Designing a minibinder against Ycf53-like protein

The target is Ycf53-like protein from Synechocystis sp.

Target sequence: MSDNLTELSQQLHDASEKKQLTAIAALAEMGEGGQGILLDYLAKNVPLEKPVLAVGNVYQTLRNLEQETITTQLQRNYPTGIFPLQSAQGIDYLPLQEALGSQDFETADEITRDKLCELAGPGASQRQWLYFTEVEKFPALDLHTINALWWLHSNGNFGFSVQRRLWLASGKEFTKLWPKIGWKSGNVWTRWPKGFTWDLSAPQGHLPLLNQLRGVRVAESLYRHPVWSQYGW

Starting binder sequence: MIVEEIKKLLKEAGSEEKFEEIVELYEKYGLDNEEIKELKKELIKDREPVLKDDPGLTEKNIKLIAEDLVEFYIEEIINEVENR

The predicted pose of the binder on its target:
């Protein structure tokens, strides 16, 4: 094994998160040797007990190579992904994981909306939108699962927790949040679906969307939910 | 007045075609700040009875939800007009 592979392996296992992400990108481009190191890293760290950005980045980087042998191995070893798909109400989050693993963020966003409506109950499922009072009552476990999937499959760029952190940094002022996450430009709201950016070139916190998350009370209920402090987001 | 025409449209038809017709009325005639205020009040009054059928909502929450829906709807109309 070259000294370069050894250095990158050490950096992957030992360094700061930023240095880990740099090493992962380099290892992915070093053929079977580098890719084998990444596969071993997954085997030692999955299943996750809590979200770890480097593990999500390794999985997604390997998935993005689109090499049949690697893709087949990932599907065999991790048929439901790298993070537990837990729900307090038995909701099936596998479709969300599969869309995010495929980097199909537009489909993942639609699934997120549908699953939150399902989580809120038959009324929300019929309406296809959420009352802020329903958001207040969401089980923390489900919000954690959804957020972890978005966060792990987006290199930490997406997720309600990312939006919340930007909202807090703005002094809890939604008029400052909207342009920072790319939902408004000047006085003009970004138009669904073509105005949004459905890939990782988007601003931090750009996704997920929901019909009512651009509204103050739905978004505020979501960002004030206890899940974020409870799970350390 | 234009508020009454929009109110009629909201009662008569499905949301997407109704939205386009309201956008066209707003674009043609415009609304000043006082007319927008009055339209919001009328739309809130129209939404409250539908929400009252939901047994899980208090009267206070019904009013707040209706306000949010109407604010969102008005912003969508304005945004559509400004992009034409």
């Amino acid at each position: 094994m070259s000294d370069n592979l050894t250095e990158l392996s050490q950096q992957l296992h030992d360094a700061s998160e930023k240095k880990q992400l740099t090493a992962i990108a380099a290892l992915a481009e070093m053929g079977e040797g580098g890719q084998g190191i990444l596969l071993d890293y997954l085997a030692k760290n999955v299943p996750l007990e809590k979200p770890v950005l480097a593990v999500g980045n390794v999985y997604q980087t390997l998935r993005n190579l689109e090499q049949e042998t690697i893709t087949t191995q990932l599907q065999r070893n991790y048929p439901t992904g790298i993070f537990p798909l837990q729900s307090a109400q038995g909701i099936d989050y596998l479709p969300l994981q599969e869309a995010l693993g495929s980097q199909d963020f537009e489909t993942a966003d639609e699934i997120t909306r549908d699953k939150l409506c399902e989580l809120a109950g038959p009324g929300a499922s019929q309406r296809q939108w959420l009352y802020f009072t329903e958001v207040e009552k969401f089980p923390a476990l489900d919000l954690h699962t959804i957020n972890a999937l978005w966060w792990l499959h987006s290199n930490g760029n997406f997720g309600f927790s990312v939006q919340r952190r930007l909202w807090l940094a703005s002094g809890k002022e939604f008029t400052k949040l909207w342009p920072k996450i790319g939902w408004k430009s000047g006085n003009v709201w970004t138009r669904w679906p073509k105005g949004f950016t459905w890939d990782l070139s988007a601003p931090q916190g750009h996704l997920p969307l929901l019909n009512q998350l651009r509204g103050v009370r739905v978004a505020e209920s979501l960002y004030r939910h206890p899940v974020w402090s409870q799970y350390g987001w | 007045m234009i508020v009454e025409e929009i109110k009629k449209l909201l009662k008569e038809a499905g949301s997407e075609e109704k939205f386009e017709e309201i956008v066209e009325l707003y674009e043609k005639y415009g609304l000043d700040n006082e007319e927008i205020k009055e339209l919001k009040k009328e739309l809130i009054k129209d939404r409250e009875p539908v929400l009252k059928d939901d047994p899980g909502l208090t009267e206070k929450n019904i009013k707040l939800i209706a306000e949010d829906l109407v604010e969102f709807y008005i912003e969508e109309i304005i945004n559509e007009v400004e992009n034409r």

Every structure and binding effect described here is a computed prediction, not a measurement.

The first design swaps Glu75 to Trp in helix 4 of the starting binder, which has no reliable placement on the target and so no contacts to describe. After the swap, the binder is predicted to bind tighter, and it becomes the current lead. Trp75 rests against the target's Trp189. Contact with this loop residue may help seat the helix, though that need not mean an aromatic ring is required.

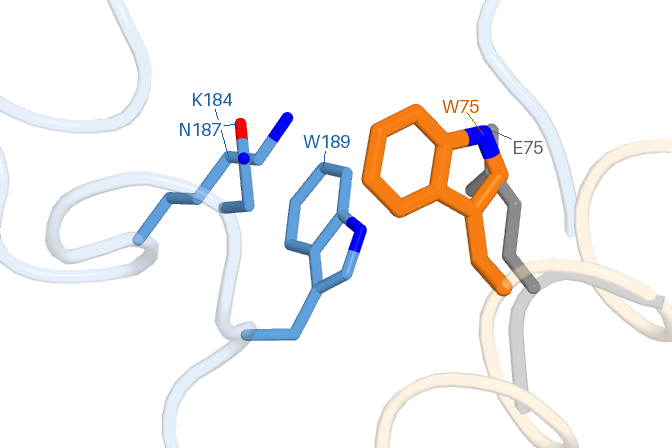
Glu75 to Trp near target Lys184, Asn187 and Trp189, with the old side chain gray, the new one orange and target residues blue. These views use one predicted model apiece and draw its polar contacts as dashes; the text counts only contacts that most of the models share.

Next come Ile65 to Leu, Asp68 to Trp, Trp75 to Phe and Asn79 to Trp, all in helix 4. Ile65 lies against target Trp129, Tyr131 and Phe132, Asp68 forms a salt bridge with target Arg217, and Trp75 and Asn79 sit by target Trp189. Predicted binding is far down against the current lead. The binder no longer has a dependable placement. Replacing a charge pair with a bulky ring is a plausible cause, but no swap is isolated.

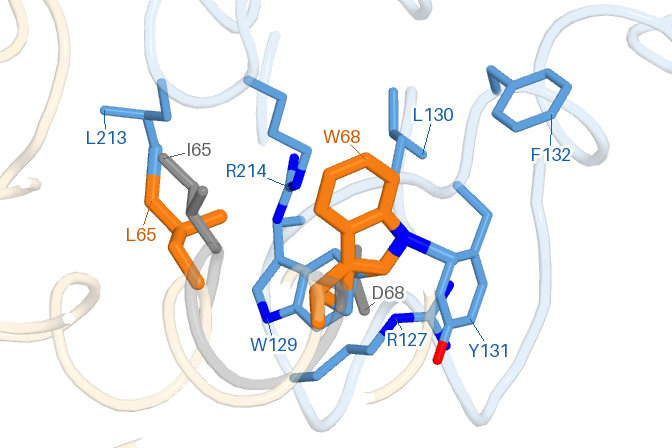
Asp68 to Trp and Ile65 to Leu, with the old binder overlaid on the new pose, near target Trp129, Tyr131 and Phe132.

Binder Leu69, in helix 4, nestles against target Trp129 and Arg214. If we swap it to Asp, predicted binding holds steady, and the lead stays. Asp69 hydrogen-bonds to that tryptophan and forms a salt bridge with the arginine. Polar contacts seem to compensate for lost hydrophobic ones, although contacts also shift elsewhere.

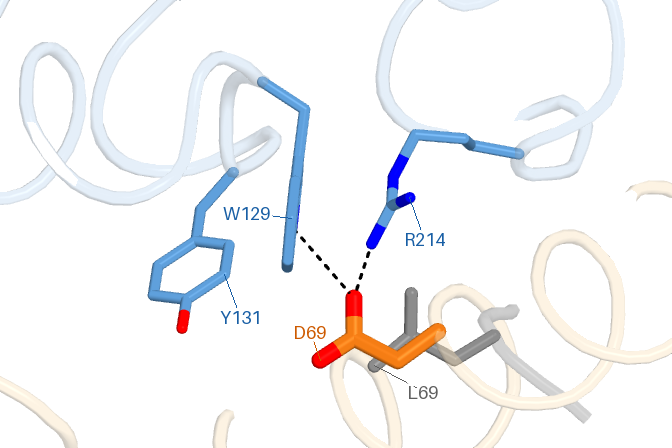
Leu69 to Asp beside target Trp129, Tyr131 and Arg214.

At the end of helix 4, the next design swaps Glu82 to Tyr and Asn83 to Trp. Glu82 has no lasting partner, and Asn83 only grazes target Arg191. The predicted verdict is worsened binding. The model cannot place this binder with confidence, so no contacts explain why the two rings are unwelcome.

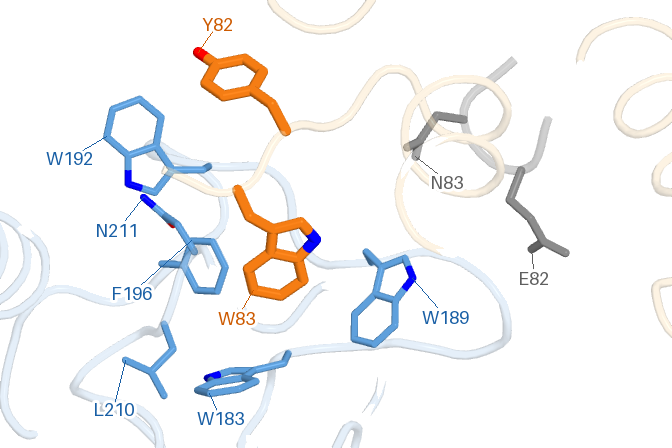
Glu82 to Tyr and Asn83 to Trp, with the old binder overlaid on the new pose, near target Trp183, Trp189 and Trp192.

Asp68 to Glu changes a binder residue that lies against target Gly215 and pairs with target Arg217. After this swap, the binder is expected to bind more loosely, and its position becomes uncertain. Glutamate keeps the charge but adds a methylene group, so a negative charge alone is apparently not enough. Side-chain length probably matters this close to the target's backbone.

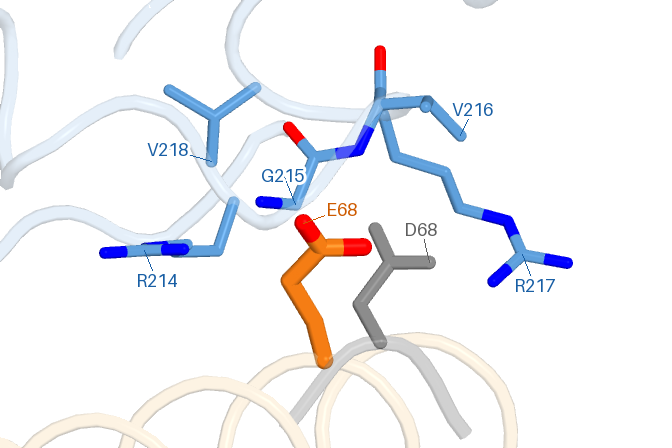
Asp68 to Glu beside target Gly215, Val216 and Arg217.

Another design combines Leu43 to Phe and Leu51 to Val in helix 3 with Asn61 to Gln and Asp68 to Asn in helix 4. Leu43 has no regular target contact, while Leu51, Asn61 and Asp68 meet target Tyr131, Thr133 and Arg217, respectively. Computed binding drops far below the current lead's, and no convincing complex emerges. Neutralizing Asp68 and shortening Leu51 could both contribute.

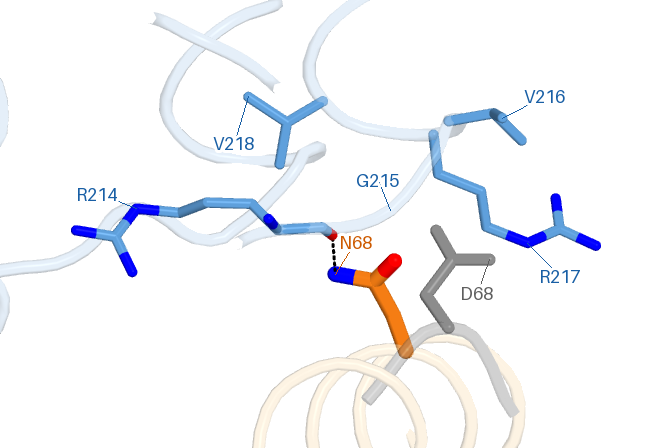
Asp68 to Asn beside target Gly215, Val216 and Arg217.

Binder Asn79 only brushes target Val188 and Trp189. If we introduce Met here, the model gives about the same binding, and the swap is not kept. Met79 leans on target Arg191 and makes a backbone hydrogen bond with it, while binder Asp68 loses touch with target Gly215. Gains and losses may simply offset each other.

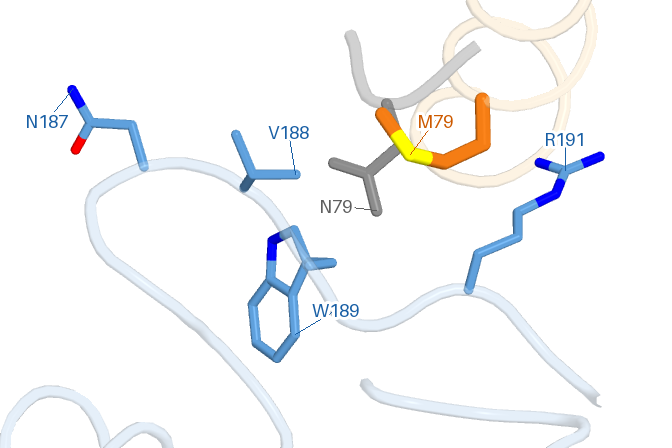
Asn79 to Met near target Val188, Trp189 and Arg191.

Helix 4 next takes Asp68 to Gln, Phe72 to Thr, Asn79 to Leu and Glu80 to Gln. Apart from Asp68's salt bridge, the old contacts are mostly faint: Phe72 with target Asn211 and Arg214, Asn79 with target Val188 and Trp189, and Glu80 with target Arg191. The computed verdict is much weaker binding, with no trustworthy placement. Losing Asp68 is again a suspect, though the other swaps may share responsibility.

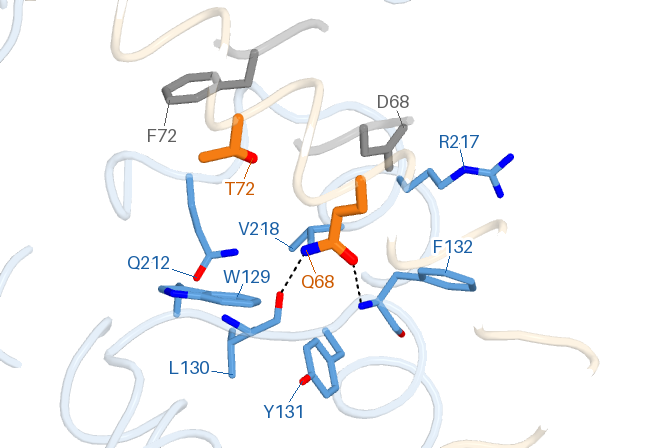
Asp68 to Gln and Phe72 to Thr with target Trp129, Tyr131, Phe132 and Arg217.

Ile2 to Lys, in helix 1, comes with Leu64 to Glu, in helix 4. Ile2 has no persistent target contact, whereas Leu64 touches target Phe132 and Arg217 and makes a backbone hydrogen bond to the latter. After both swaps, the binder is predicted to bind as before, so the lead stands. The binder shifts on the target, yet Glu64 keeps those contacts, perhaps because its methylene groups provide enough packing surface.

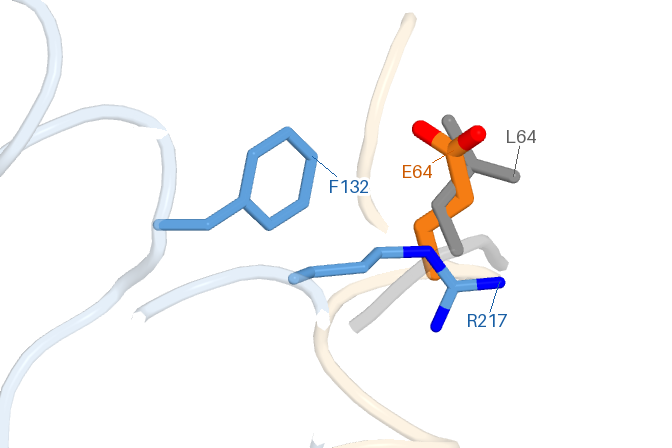
Leu64 to Glu beside target Phe132 and Arg217.

The next pair is Ile65 to Leu and Asn79 to Val. Ile65 sits among target Trp129, Tyr131 and Phe132, and Asn79 skims target Val188 and Trp189. Predicted binding is down against the current lead, and the docking becomes unreliable. The aromatic cluster may prefer isoleucine's branching, or valine may suit the helix poorly; this pair cannot tell us which.

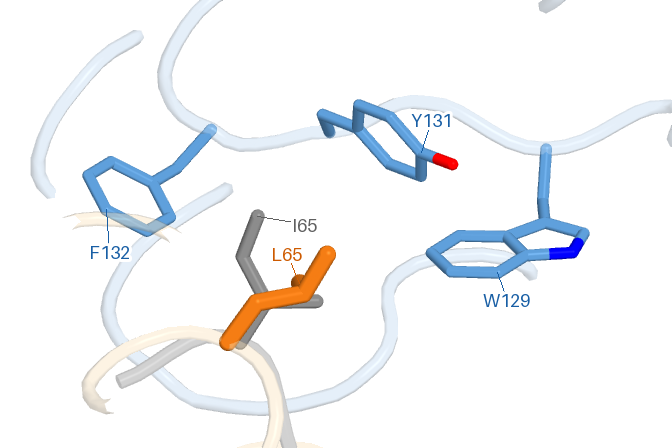
Ile65 to Leu beside target Trp129, Tyr131 and Phe132.

Now consider Val23 to Ile in helix 2, Pro55 to Glu in a loop, Asn61 to Gln and Trp75 to Glu. The first two positions lack stable target contacts, and the others touch target Thr133 and Trp189, respectively. If we introduce all four, modelled binding is steady and the lead is unchanged. Gln61 keeps its partner, while Glu75 hydrogen-bonds to target Trp189 and lies against it and target Arg214. A polar contact can apparently stand in for ring packing, though the contacts do not explain why Glu75 fares differently in the starting binder.

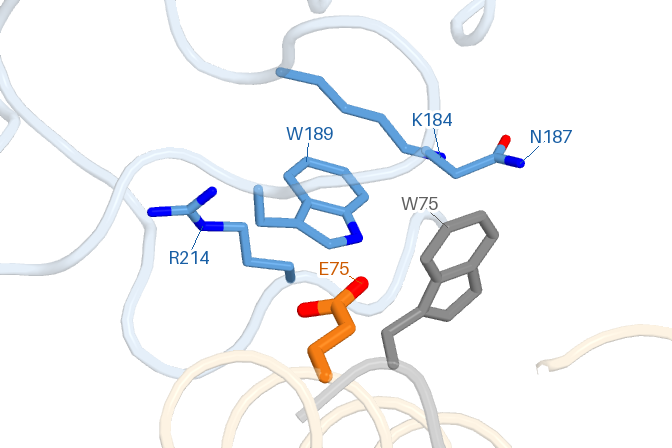
Trp75 to Glu near target Lys184, Trp189 and Arg214.

Phe72 to Val shrinks a helix 4 side chain that only glances off target Asn211 and Arg214. The verdict is steady predicted binding, and the lead retains Phe. Val72 makes similarly light contact with target Arg214 and Gly215, suggesting that the ring contributes little in this arrangement.

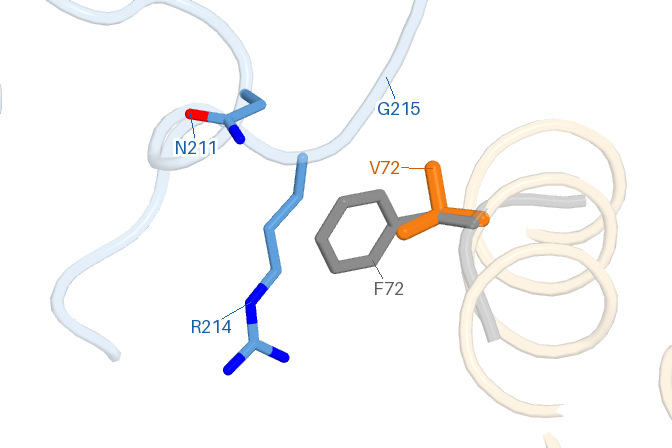
Phe72 to Val near target Asn211, Arg214 and Gly215.

Tyr29 to Lys in helix 2 and Arg47 to Ile in helix 3 accompany Asn61 to Glu and Trp75 to Glu. Only the latter two positions consistently touch the target, at its Thr133 and Trp189. After these swaps, the binder is expected to bind much as before, and none is carried forward. Both contacts survive, and Glu75 again hydrogen-bonds to target Trp189, which may make up for the missing ring.

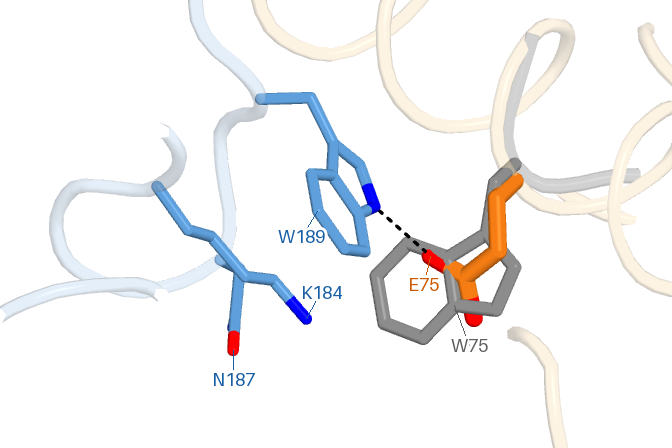
Trp75 to Glu near target Lys184, Asn187 and Trp189.

The next design swaps Ala13 to Ser in a loop, Ile44 to Leu in helix 3, and Glu67 to Asp and Trp75 to Glu in helix 4. Ala13 and Ile44 have no regular target partners, Glu67 pairs with target Arg217, and Trp75 meets target Trp189. Predicted binding is flat against the current lead, which stays. Asp67 preserves the salt bridge and Glu75 hydrogen-bonds to the tryptophan, so keeping both partners probably accounts for the tie.

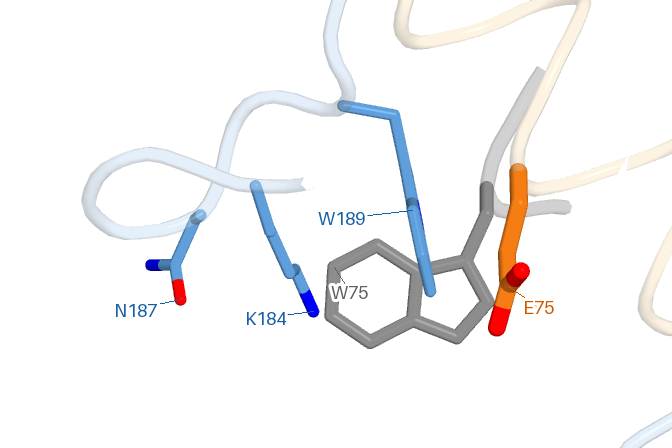
Trp75 to Glu with target Lys184, Asn187 and Trp189.

Take Asn61 to Glu, Glu67 to Lys, Trp75 to Asp and Asn79 to Ser, at positions facing target Thr133, Arg217 and, for the last two, Trp189. If we introduce these together, we see looser predicted binding. Ser79 hydrogen-bonds to the backbone of target Trp189 and Asp75 makes only light contact, but neither Lys67 nor Asp68 forms a salt bridge with target Arg217. A positive lysine near that arginine may disturb this part of the interface.

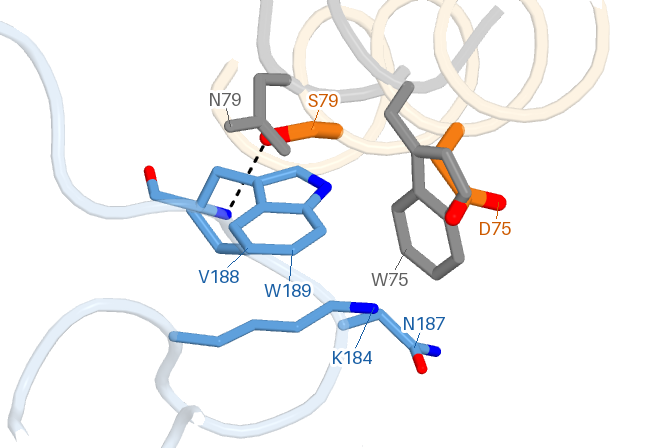
Trp75 to Asp and Asn79 to Ser near target Lys184, Val188 and Trp189.

Trp75 to Asp and Asn79 to Ser now appear on their own, replacing the ring against target Trp189 and the amide that brushes it. The predicted verdict is improved binding, and this design becomes the current lead. Asp75 only grazes target Lys184 and Trp189, but Ser79 hydrogen-bonds to the latter's backbone, and binder Ile78 and Glu82 gain contacts with target Asn187. Smaller side chains may let the helix settle against this loop, though neither swap can take sole credit. The comparison also places the previous design's penalty on Glu61, Lys67 or both, with Lys67 likelier because Glu61 is tolerated in another combination.

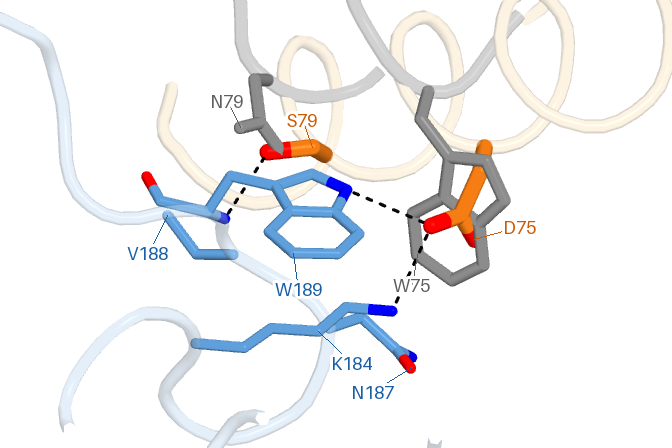
Trp75 to Asp and Asn79 to Ser with target Lys184, Asn187, Val188 and Trp189.

On this lead come Asn33 to Asp and Pro49 to Asp in helix 3, Pro55 to Glu in a loop, and Glu76 to Asn in helix 4. Only Glu76 has even a faint regular contact, with target Trp189. After these swaps, the binder is predicted to bind tighter, and all four pass into the current lead. Asn76 still just skims the tryptophan. Binder Asp68 gains a hydrogen bond to the backbone of target Val216, while it and Glu67 lose their salt bridges to target Arg217. These contacts do not readily explain the gain; removing prolines or adding negative charge might help indirectly.

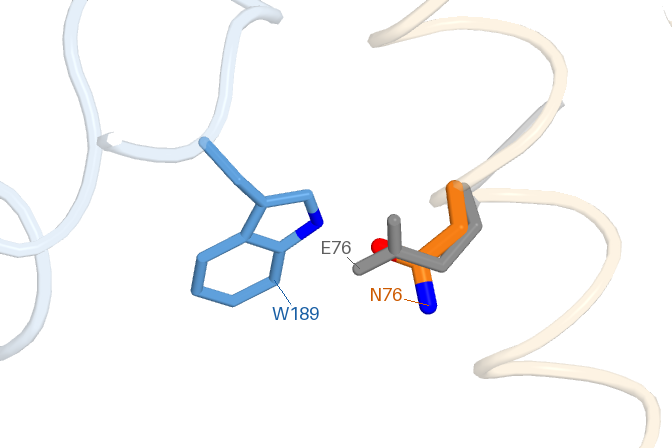
Glu76 to Asn beside target Trp189.

Leu57 to Ile alters a binder loop residue resting on target Tyr131, and Leu69 to Met alters the helix 4 contact with target Trp129 and Arg214. With both, computed binding is far down against the current lead, and the binder has no well-defined position. Both swaps keep hydrophobic character, so shape may matter at one or both sites, although the earlier tolerance of Asp69 argues against a strict need for leucine there.

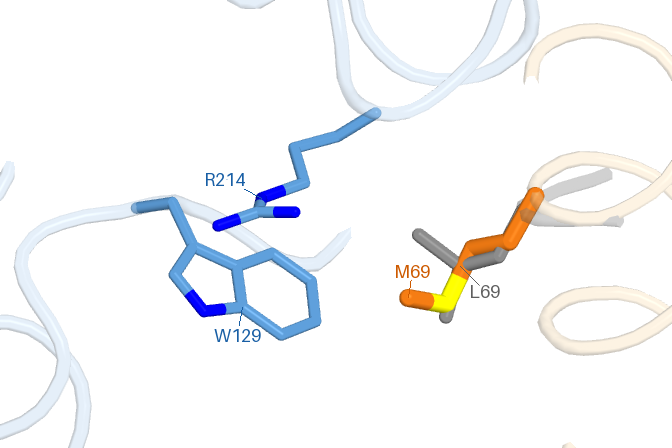
Leu69 to Met beside target Trp129 and Arg214.

Another design joins Ala13 to Ser and, in helix 2, Glu24 to Lys with Asn61 to Gln and Asp75 to Glu. The first two positions lack lasting target contacts, and Asn61 touches target Thr133. In the current lead, Asp75 forms a salt bridge with target Lys184 and a hydrogen bond with target Trp189. If we introduce these swaps, predicted binding loosens. Gln61 keeps its contact, but Glu75 hardly engages either partner, and binder Ile65 slips off target Trp129. The longer acid may fit this arrangement poorly, though its effect is not isolated.

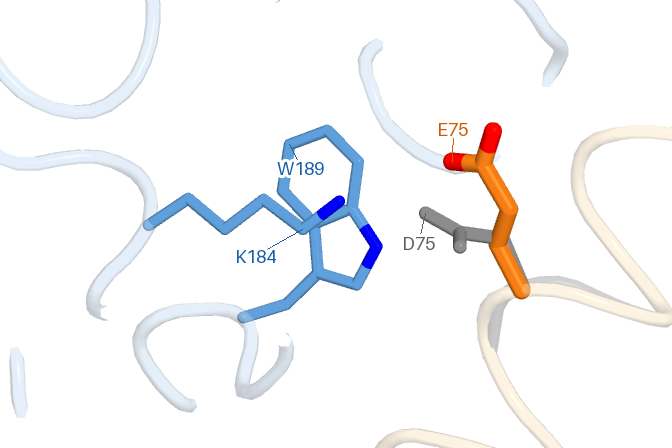
Asp75 to Glu beside target Lys184 and Trp189.

The best design overall carries Asn33 to Asp, Pro49 to Asp, Pro55 to Glu, Glu75 to Asp, Glu76 to Asn and Asn79 to Ser. It is predicted to bind far better than the starting binder, with moderate confidence in the modelled interface.

Final binder sequence: MIVEEIKKLLKEAGSEEKFEEIVELYEKYGLDDEEIKELKKELIKDREDVLKDDEGLTEKNIKLIAEDLVEFYIDNIISEVENR

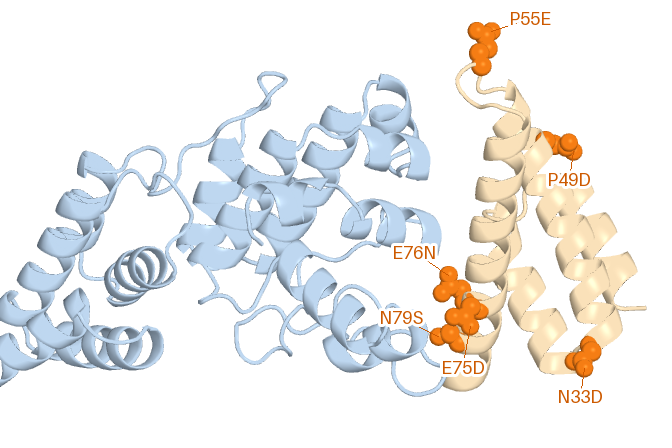
The whole final complex, with the target pale blue, the binder pale orange and side chains that differ from the start as orange spheres.

The predictions favor a binder whose helix 4 carries most of the interface, with hydrophobic side chains covering the target's aromatic patch of Trp129, Tyr131 and Phe132. Binder Leu64, Ile65 and Leu69 do this with help from Leu51 and Leu57, although positions 64 and 69 also tolerate acids that keep the same partners. Around them, binder Asp54 and Glu16 pair with target Arg127 and Arg214, respectively, and binder Asn61 touches target Thr133.

Elsewhere, the predictions favor short polar side chains. Binder Asp68 hydrogen-bonds to the backbone of target Val216 and Arg217, and every design replacing it has weaker predicted binding, even with Glu alone. Binder Asp75 and Ser79 are favored as a pair against target Lys184 and Trp189, supported by binder Phe72, Glu82 and Asn83 along the same loop.

The changes to avoid, then, begin with any of the tested replacements for binder Asp68. On the less direct evidence of combined swaps, the predictions also disfavor lysine at binder position 67, large rings at 82 and 83, a longer acid at 75 once Ser79 is present, and seemingly conservative reshaping of the hydrophobic side chains at 57, 65 and 69.